# Substitutions in a nanobody against a PEP-CTERM protein

The target is a PEP-CTERM protein-sorting domain-containing protein from Colwelliaceae.

Target sequence: MKLKLLKILLPLTFCFGLITNAQANLITNYNPEDVNSSVISNDIQNWFTVDVSDELDSFILSFDWKDQGFGNRKGKLFYSIAGINWTDLGLLAEHNLTSHSVLVNRSELDFFNTPTTLDFGFVVGGGGGHSLSVSNVALTVTNTNVPEPSTLAIFAFAMIGLASRKFKKQS

Starting nanobody, numbered sequentially along the chain: DVQLVESGGGVVQPGGSLRLSCVASGYSISSYTMGWYRQAPGKEREKVAHIFTSGTTDYADSAKGRFTISRDESKNTVYLQMNSLRPEDTAAYYCRAVRSGSRDNYWGQGTLVTVSS

Folding the sequences together gives this model.
Amino acid sequence: MKLKLLKILLPLTFCFGLITNAQANLITNYNPEDVNSSVISNDIQNWFTVDVSDELDSFILSFDWKDQGFGNRKGKLFYSIAGINWTDLGLLAEHNLTSHSVLVNRSELDFFNTPTTLDFGFVVGGGGGHSLSVSNVALTVTNTNVPEPSTLAIFAFAMIGLASRKFKKQS
Amino acid sequence: DVQLVESGGGVVQPGGSLRLSCVASGYSISSYTMGWYRQAPGKEREKVAHIFTSGTTDYADSAKGRFTISRDESKNTVYLQMNSLRPEDTAAYYCRAVRSGSRDNYWGQGTLVTVSS
Repeated sequence: MKLKLLKILLPLTFCFGLITNAQANLITNYNPEDVNSSVISNDIQNWFTVDVSDELDSFILSFDWKDQGFGNRKGKLFYSIAGINWTDLGLLAEHNLTSHSVLVNRSELDFFNTPTTLDFGFVVGGGGGHSLSVSNVALTVTNTNVPEPSTLAIFAFAMIGLASRKFKKQS
Repeated sequence: DVQLVESGGGVVQPGGSLRLSCVASGYSISSYTMGWYRQAPGKEREKVAHIFTSGTTDYADSAKGRFTISRDESKNTVYLQMNSLRPEDTAAYYCRAVRSGSRDNYWGQGTLVTVSS
């Protein structure tokens, strides 16, 4: 009896694993506009927005940038889902033009099931006498293409049906 | 300038319906991804629905099956039809206009929806 239960559980576990491997990723590339701003504000300024049509998995933002400020007078970059609740990318612009690439992946993103917007912003804050320059901007967005629930239900039902046929033949 | 003006909010009993309108001026909505957002007292603002330039729509889980976003380009207006309203739908509702790949990102001033018995 113990061995029969183990034999049944192993095939069902394997079939479930096959269903979960049906996902496909979509990759979209963008070349957003540059930032050249000496407008001093501690409020996040809109930079650019992209529509994301499937479950957002990750993005890579690449750029060259500089800001001549010191201390709190440094350019900062931000992202947001749906244009609210901005997240700091955690970088500070250096005095000299410097290349950066930032990866934000699923472990750092809120999981959501529907298309939305991915928004980017900047701050040139802390006081006057500096400016932010961001150039050679590239964005790569990866979306996970999740099958519709009806498709998953059809696959699950088919797997259950196959198991049921095997059980009937043995009895 | 793009200006967005919401209307159609009010007080309604649970299970009731409302239709919100967002009239845009300054630009045609055909070039914009339009959205509805809401903010309940003491809560963060959240997405309710989008309608993309392609006409594709998407909804927050809380809105699926109850709310419908639509647009009428001849009136430069976006609608949110809200059915089977619940007390948790009580919020200020905001219209948003965004053009993908650009700096264009506009919000309306909001319209209040109250669902109470």

All structures and effects on binding described here are computed, not measured.

## 1. p.Arg96Tyr

Arg96, in the binder's CDR3 loop, forms a salt bridge with target Asp119 and hydrogen bonds with target Thr117 and the backbone of target Ala82. Substituting tyrosine is predicted to weaken binding greatly.

The variant cannot be placed reliably on the target, so its contacts are unknown. The likely cause is the loss of a positive charge opposite the aspartate, which a neutral ring cannot replace. The starting sequence remains the working design.

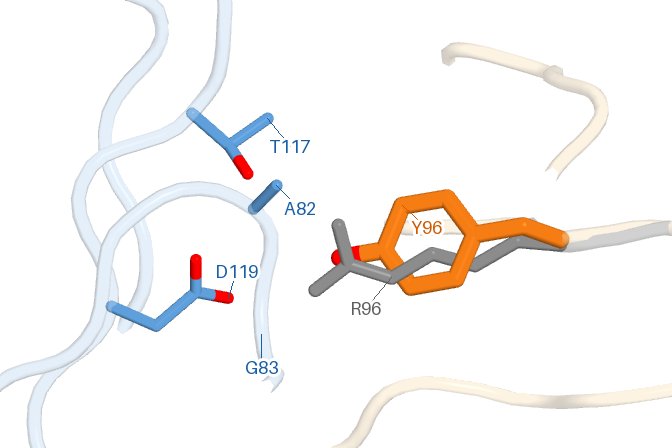
The p.Arg96Tyr variant is laid onto the earlier design's pose, with the old side chain gray, the new one orange, and target Ala82, Gly83, Thr117 and Asp119 blue. Each close-up shows one of several predicted models, with close polar atoms joined by dashes; the text goes by what most predictions agree on, which may be fewer bonds.

## 2. p.Phe52Tyr

Phe52, in the binder's CDR2, rests against target Asp51 and Pro115. The binder bearing p.Phe52Tyr is expected to hold the target less well than the working design.

No dependable model of the complex emerges. Tyrosine adds only a hydroxyl, which suggests that the ring's tip has little room, or no partner to repay the burial of a polar group. Phe52 stays.

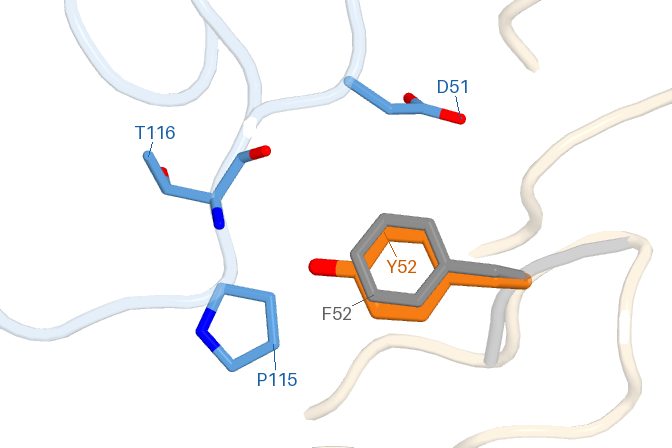
The p.Phe52Tyr substitution is shown with target Asp51, Pro115 and Thr116.

## 3. p.Val98Thr

Val98, in the binder's CDR3, lies against target Thr49. For predicted binding, p.Val98Thr is highly beneficial.

Thr98 touches the same residue. Elsewhere, binder Lys47 gains contact with target Ala82, and binder Asp58 stops packing against target Thr114. Threonine keeps valine's branched shape while trading a methyl for a hydroxyl, which may better suit a polar neighbor, although the contacts do not explain so large a gain. This variant becomes the working design.

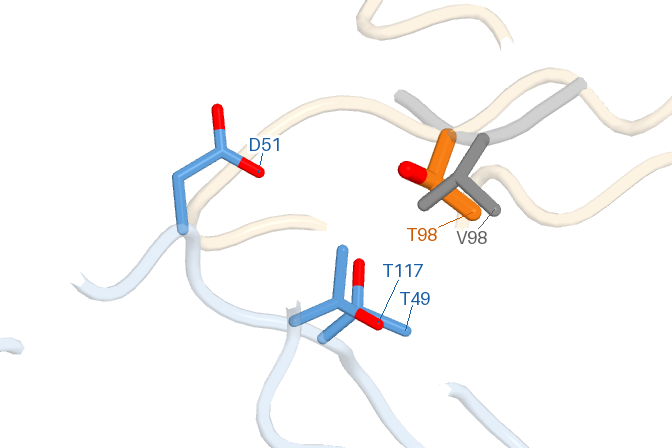
The p.Val98Thr substitution is shown with target Thr49, Asp51 and Thr117.

## 4. p.Ser102Gly

Ser102, in the binder's CDR3, shares a backbone-to-backbone hydrogen bond with Thr49 on a target strand. All told, the p.Ser102Gly variant is predicted to bind much more weakly.

Gly102 keeps that bond, so the contacts offer no explanation. Glycine allows many more backbone conformations, and a looser loop may cost more to fix in its bound shape. The substitution is dropped.

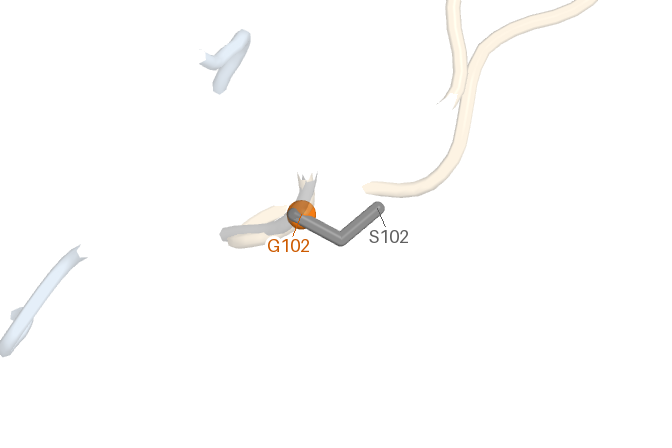
The p.Ser102Gly substitution is shown with no target residue near enough to be drawn.

## 5. p.Ser102Thr

Threonine now replaces the same binder serine, whose backbone pairs with that of target Thr49. The substitution leaves computed binding about unchanged.

The backbone bond persists, although binder Arg103 loses a hydrogen bond to the backbone of target Asn46. Position 102 seems to work through its main chain, which either serine or threonine may restrain adequately. The working design keeps serine.

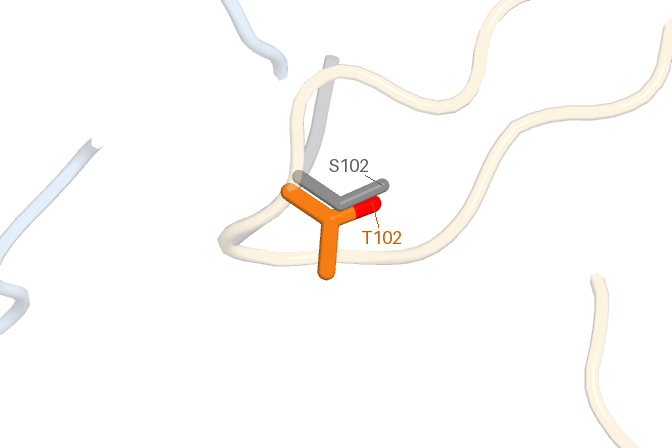
The p.Ser102Thr substitution appears alone, as no target residue lies close enough to include.

## 6. p.Ser100Glu

Ser100, in the binder's CDR3, nestles against target Val50 and Asp51 and hydrogen-bonds to the latter's backbone. With p.Ser100Glu, the binder is predicted to stick less well than the working design.

Glu100 retains these contacts and reaches target Tyr30, touching it and forming a hydrogen bond, while other contacts shift across the interface. It also brings a negative charge close to target Asp51. Repulsion and added bulk plausibly outweigh the new bond, and the variant is set aside.

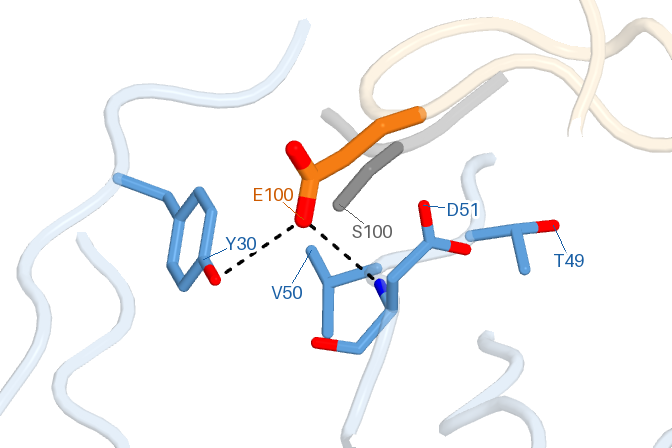
The p.Ser100Glu substitution is shown with target Tyr30, Thr49, Val50 and Asp51.

## 7. p.Ser100His

Histidine puts a ring in place of binder Ser100, which sits against target Val50 and Asp51. Overall, this variant binds far more weakly in the prediction.

His100 preserves the hydrogen bond to the target backbone and also touches target Tyr30, so no lost contact accounts for the result. The ring may be awkward to accommodate where the loop runs close to the target. Serine is retained.

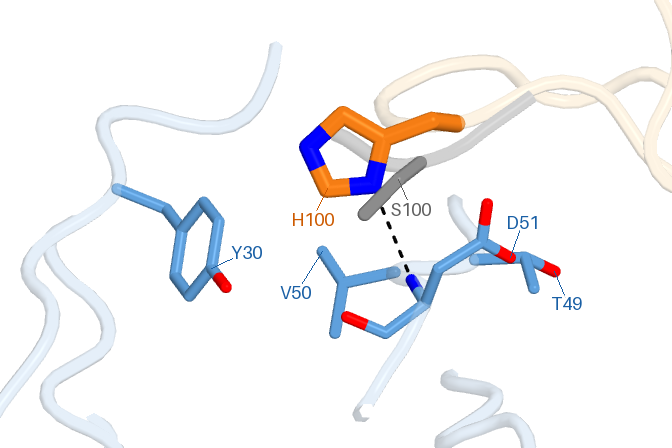
Target Tyr30, Thr49, Val50 and Asp51 are drawn around p.Ser100His.

## 8. p.Thr98Ala

Binder Thr98 leans on target Thr49, and alanine trims its side chain to a methyl. As far as modelled binding goes, the substitution is detrimental.

Ala98 only grazes that threonine. Binder Arg96 gains a hydrogen bond to target Thr117, while binder Arg103 loses its bond to the backbone of target Asn46. Position 98 probably needs enough bulk to reach the target strand, and Thr98 stays.

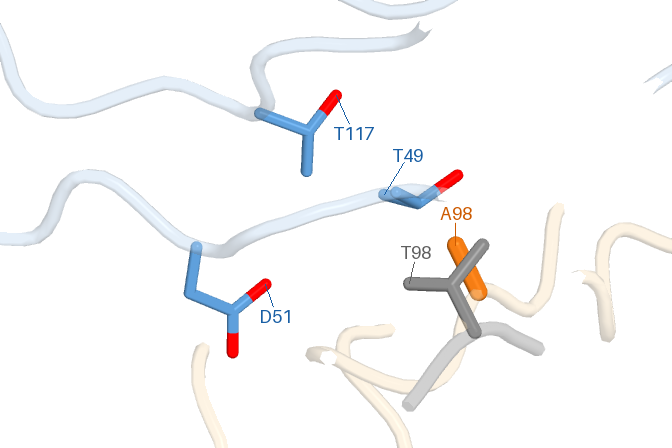
The p.Thr98Ala substitution is shown with target Thr49, Asp51 and Thr117.

## 9. p.Thr33Leu

Thr33, in the binder's CDR1, hydrogen-bonds to target Asp51. Replacing it with leucine sharply weakens predicted binding.

The bound arrangement becomes too uncertain to interpret. Leucine has no side-chain hydrogen-bond donor and would set a larger, nonpolar group beside a carboxylate, either of which could explain the loss. The working design is unchanged.

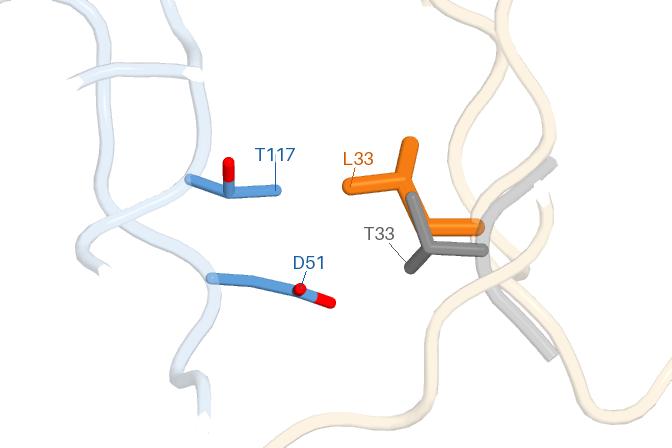
The p.Thr33Leu substitution is shown with target Asp51 and Thr117.

## 10. p.Phe52Asn

In the working design, binder Phe52 contacts target Asp51, Pro115 and Thr116. The binder bearing p.Phe52Asn is expected to grip the target far less well.

The model settles on no trustworthy placement. Aromatic rings pack well against proline, and a small amide probably cannot supply that surface. Together with the milder loss for tyrosine, this points to a preference for an unadorned aromatic ring. Phe52 is kept.

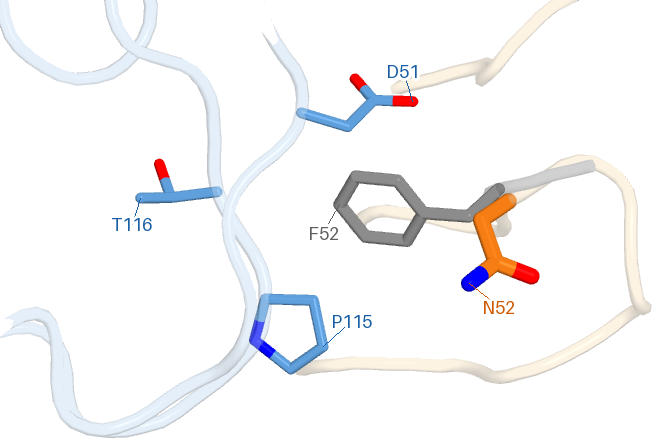
Target Asp51, Pro115 and Thr116 are drawn around p.Phe52Asn.

## 11. p.Ser100Gly

Glycine removes the side chain of binder Ser100, which touches target Val50 and Asp51 and bonds to the latter's backbone. In terms of predicted binding, this is severely detrimental.

There is no reliable complex from which to read new contacts. Losing the hydroxyl and loosening the loop are both plausible causes, and this variant cannot separate them. It is not carried forward.

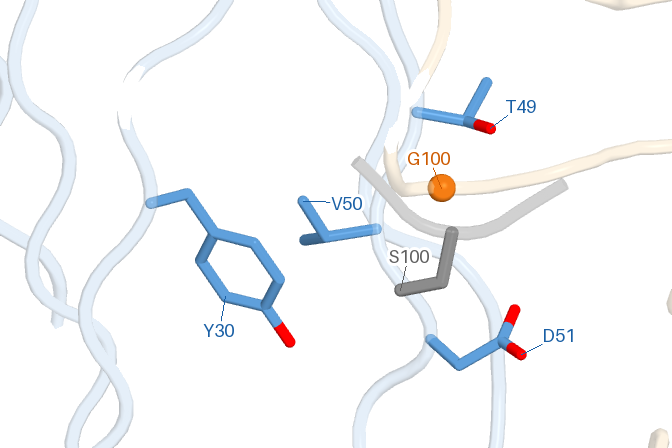
The p.Ser100Gly variant is laid onto the earlier design's pose, beside target Tyr30, Thr49, Val50 and Asp51.

## 12. p.Ser100Thr

Threonine keeps the hydroxyl of binder Ser100 and adds a methyl where that residue meets target Val50 and Asp51. On balance, the variant is computed to bind much more weakly.

Thr100 makes the same contacts as serine, but distant ones rearrange: binder His50, for example, meets target Thr116, while binder Tyr37 parts from target Ile84. These shifts give no clear explanation. Branching next to the backbone may strain a closely fitted loop. Ser100 remains.

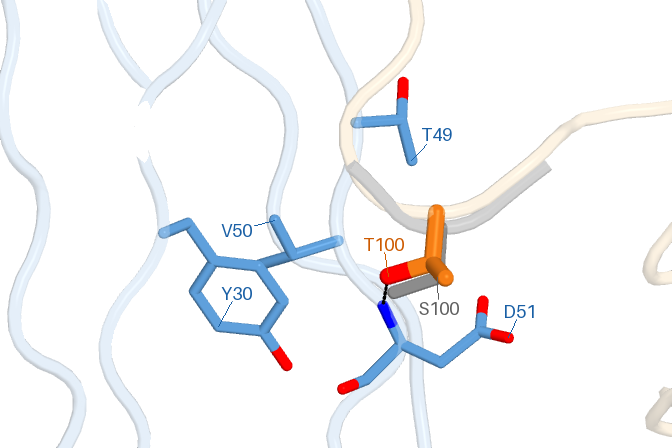
The p.Ser100Thr substitution is shown with target Tyr30, Thr49, Val50 and Asp51.

## 13. p.Asn105Thr

Asn105, in the binder's CDR3, both touches and hydrogen-bonds to target Asn46. The p.Asn105Thr substitution is predicted to weaken binding.

Thr105 stays in contact but loses the hydrogen bond. Binder Arg96 gains a bond to target Thr117, and binder Lys47 leaves target Ala82. Threonine's hydroxyl probably lacks the reach of the amide, and the working design keeps asparagine.

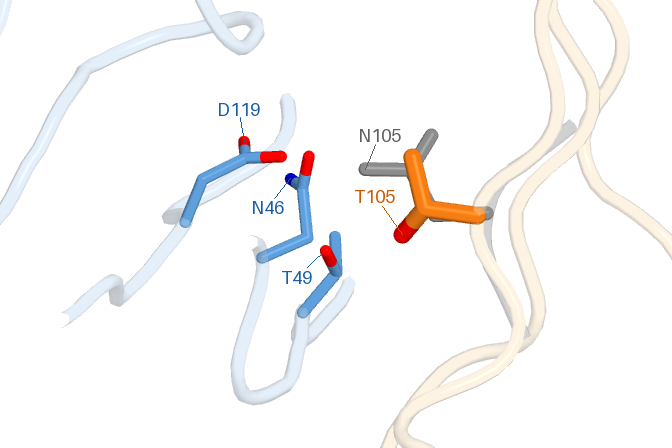
The p.Asn105Thr substitution is shown with target Asn46, Thr49 and Asp119.

## 14. p.Asp58Ser

Asp58, in the binder's CDR2, meets a target loop, hydrogen-bonding to its Thr114 and resting on its Pro115. The binder bearing p.Asp58Ser is predicted to stick better than the working design.

Ser58 still touches target Pro115 and now bonds to that residue's backbone instead. Binder Lys47 also gains a hydrogen bond to this backbone, and binder His50 comes against target Thr116. A smaller, uncharged side chain may let the target loop settle more snugly. This variant becomes the working design.

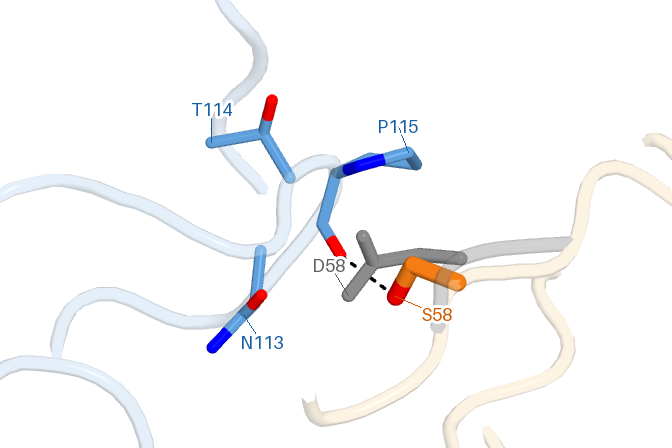
The p.Asp58Ser substitution is shown with target Asn113, Thr114 and Pro115.

## 15. p.Ser100Glu

With Ser58 in the binder, its Ser100 still lies against target Val50 and Asp51 and bonds to the latter's backbone. As for expected binding, p.Ser100Glu is detrimental in this setting too.

Glu100 again adds packing and a hydrogen bond with target Tyr30, and binder Arg96 gains a bond to target Thr117. These additions apparently fail to offset a longer side chain with a like charge near target Asp51. The substitution is dropped.

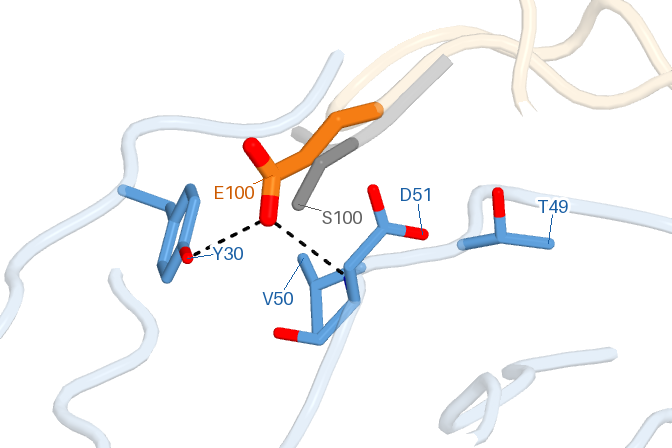
Target Tyr30, Thr49, Val50 and Asp51 are drawn around p.Ser100Glu.

## 16. p.Arg96Tyr

In the working design, binder Arg96 forms its salt bridge with target Asp119 without the hydrogen bonds it had at the start. All told, the p.Arg96Tyr variant is predicted to bind far more weakly.

Once more, no credible bound arrangement is found. The salt bridge is common to both settings, which supports the inference that the charge pair is what matters. Arg96 stays.

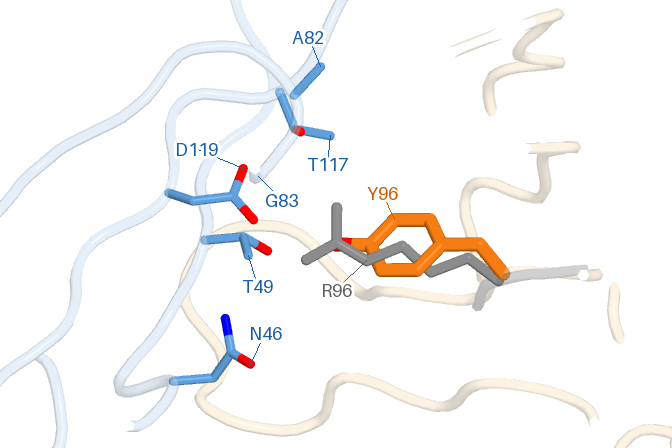
The p.Arg96Tyr variant is laid onto the earlier design's pose, beside target Asn46, Thr49, Ala82, Gly83, Thr117 and Asp119.

## The resulting design and what the target favors

The best design overall carries p.Asp58Ser and p.Val98Thr. It is predicted to bind far better than the starting nanobody, and its interface is modelled with confidence.

Final sequence: DVQLVESGGGVVQPGGSLRLSCVASGYSISSYTMGWYRQAPGKEREKVAHIFTSGTTSYADSAKGRFTISRDESKNTVYLQMNSLRPEDTAAYYCRATRSGSRDNYWGQGTLVTVSS

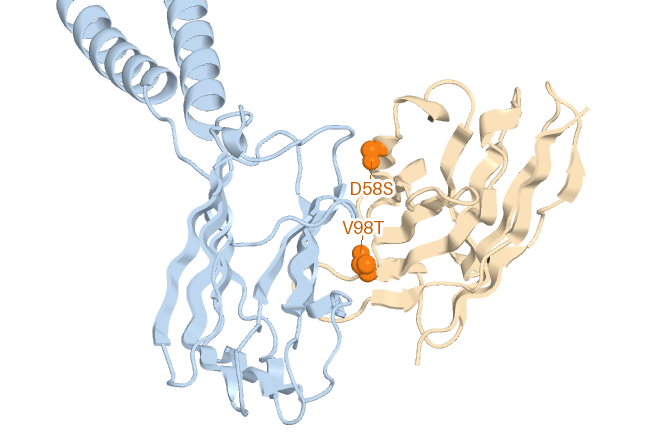
The whole final complex is shown with the target pale blue, the binder pale orange, and the side chains changed by p.Asp58Ser and p.Val98Thr as orange spheres.

The predictions favor a CDR3 that lies closely along the target strand from Asn46 to Asp51. Binder Gly101 and Ser102 pair with the backbone of target Thr49, and position 102 accepts serine or threonine. Binder position 98 does best with the polar, branched threonine, position 100 with the small, unbranched serine, and position 105 with an amide that reaches target Asn46.

Around this strand, the models favor a positive charge at binder position 96 facing target Asp119, and a small hydrogen-bond donor at position 33 facing target Asp51. Binder Arg103 pairs with target Glu33 and rests on target Trp47, though no variant tests it. Near target Pro115, the preferred binder residues are phenylalanine at 52 and a small, neutral serine at 58.

The predictions disfavor glycine at binder positions 100 and 102, added bulk or negative charge at 100, alanine at 98, threonine at 105, leucine at 33, polar replacements at 52, and tyrosine in place of the charge at 96. They reward close fit and matched chemistry more consistently than additional contacts.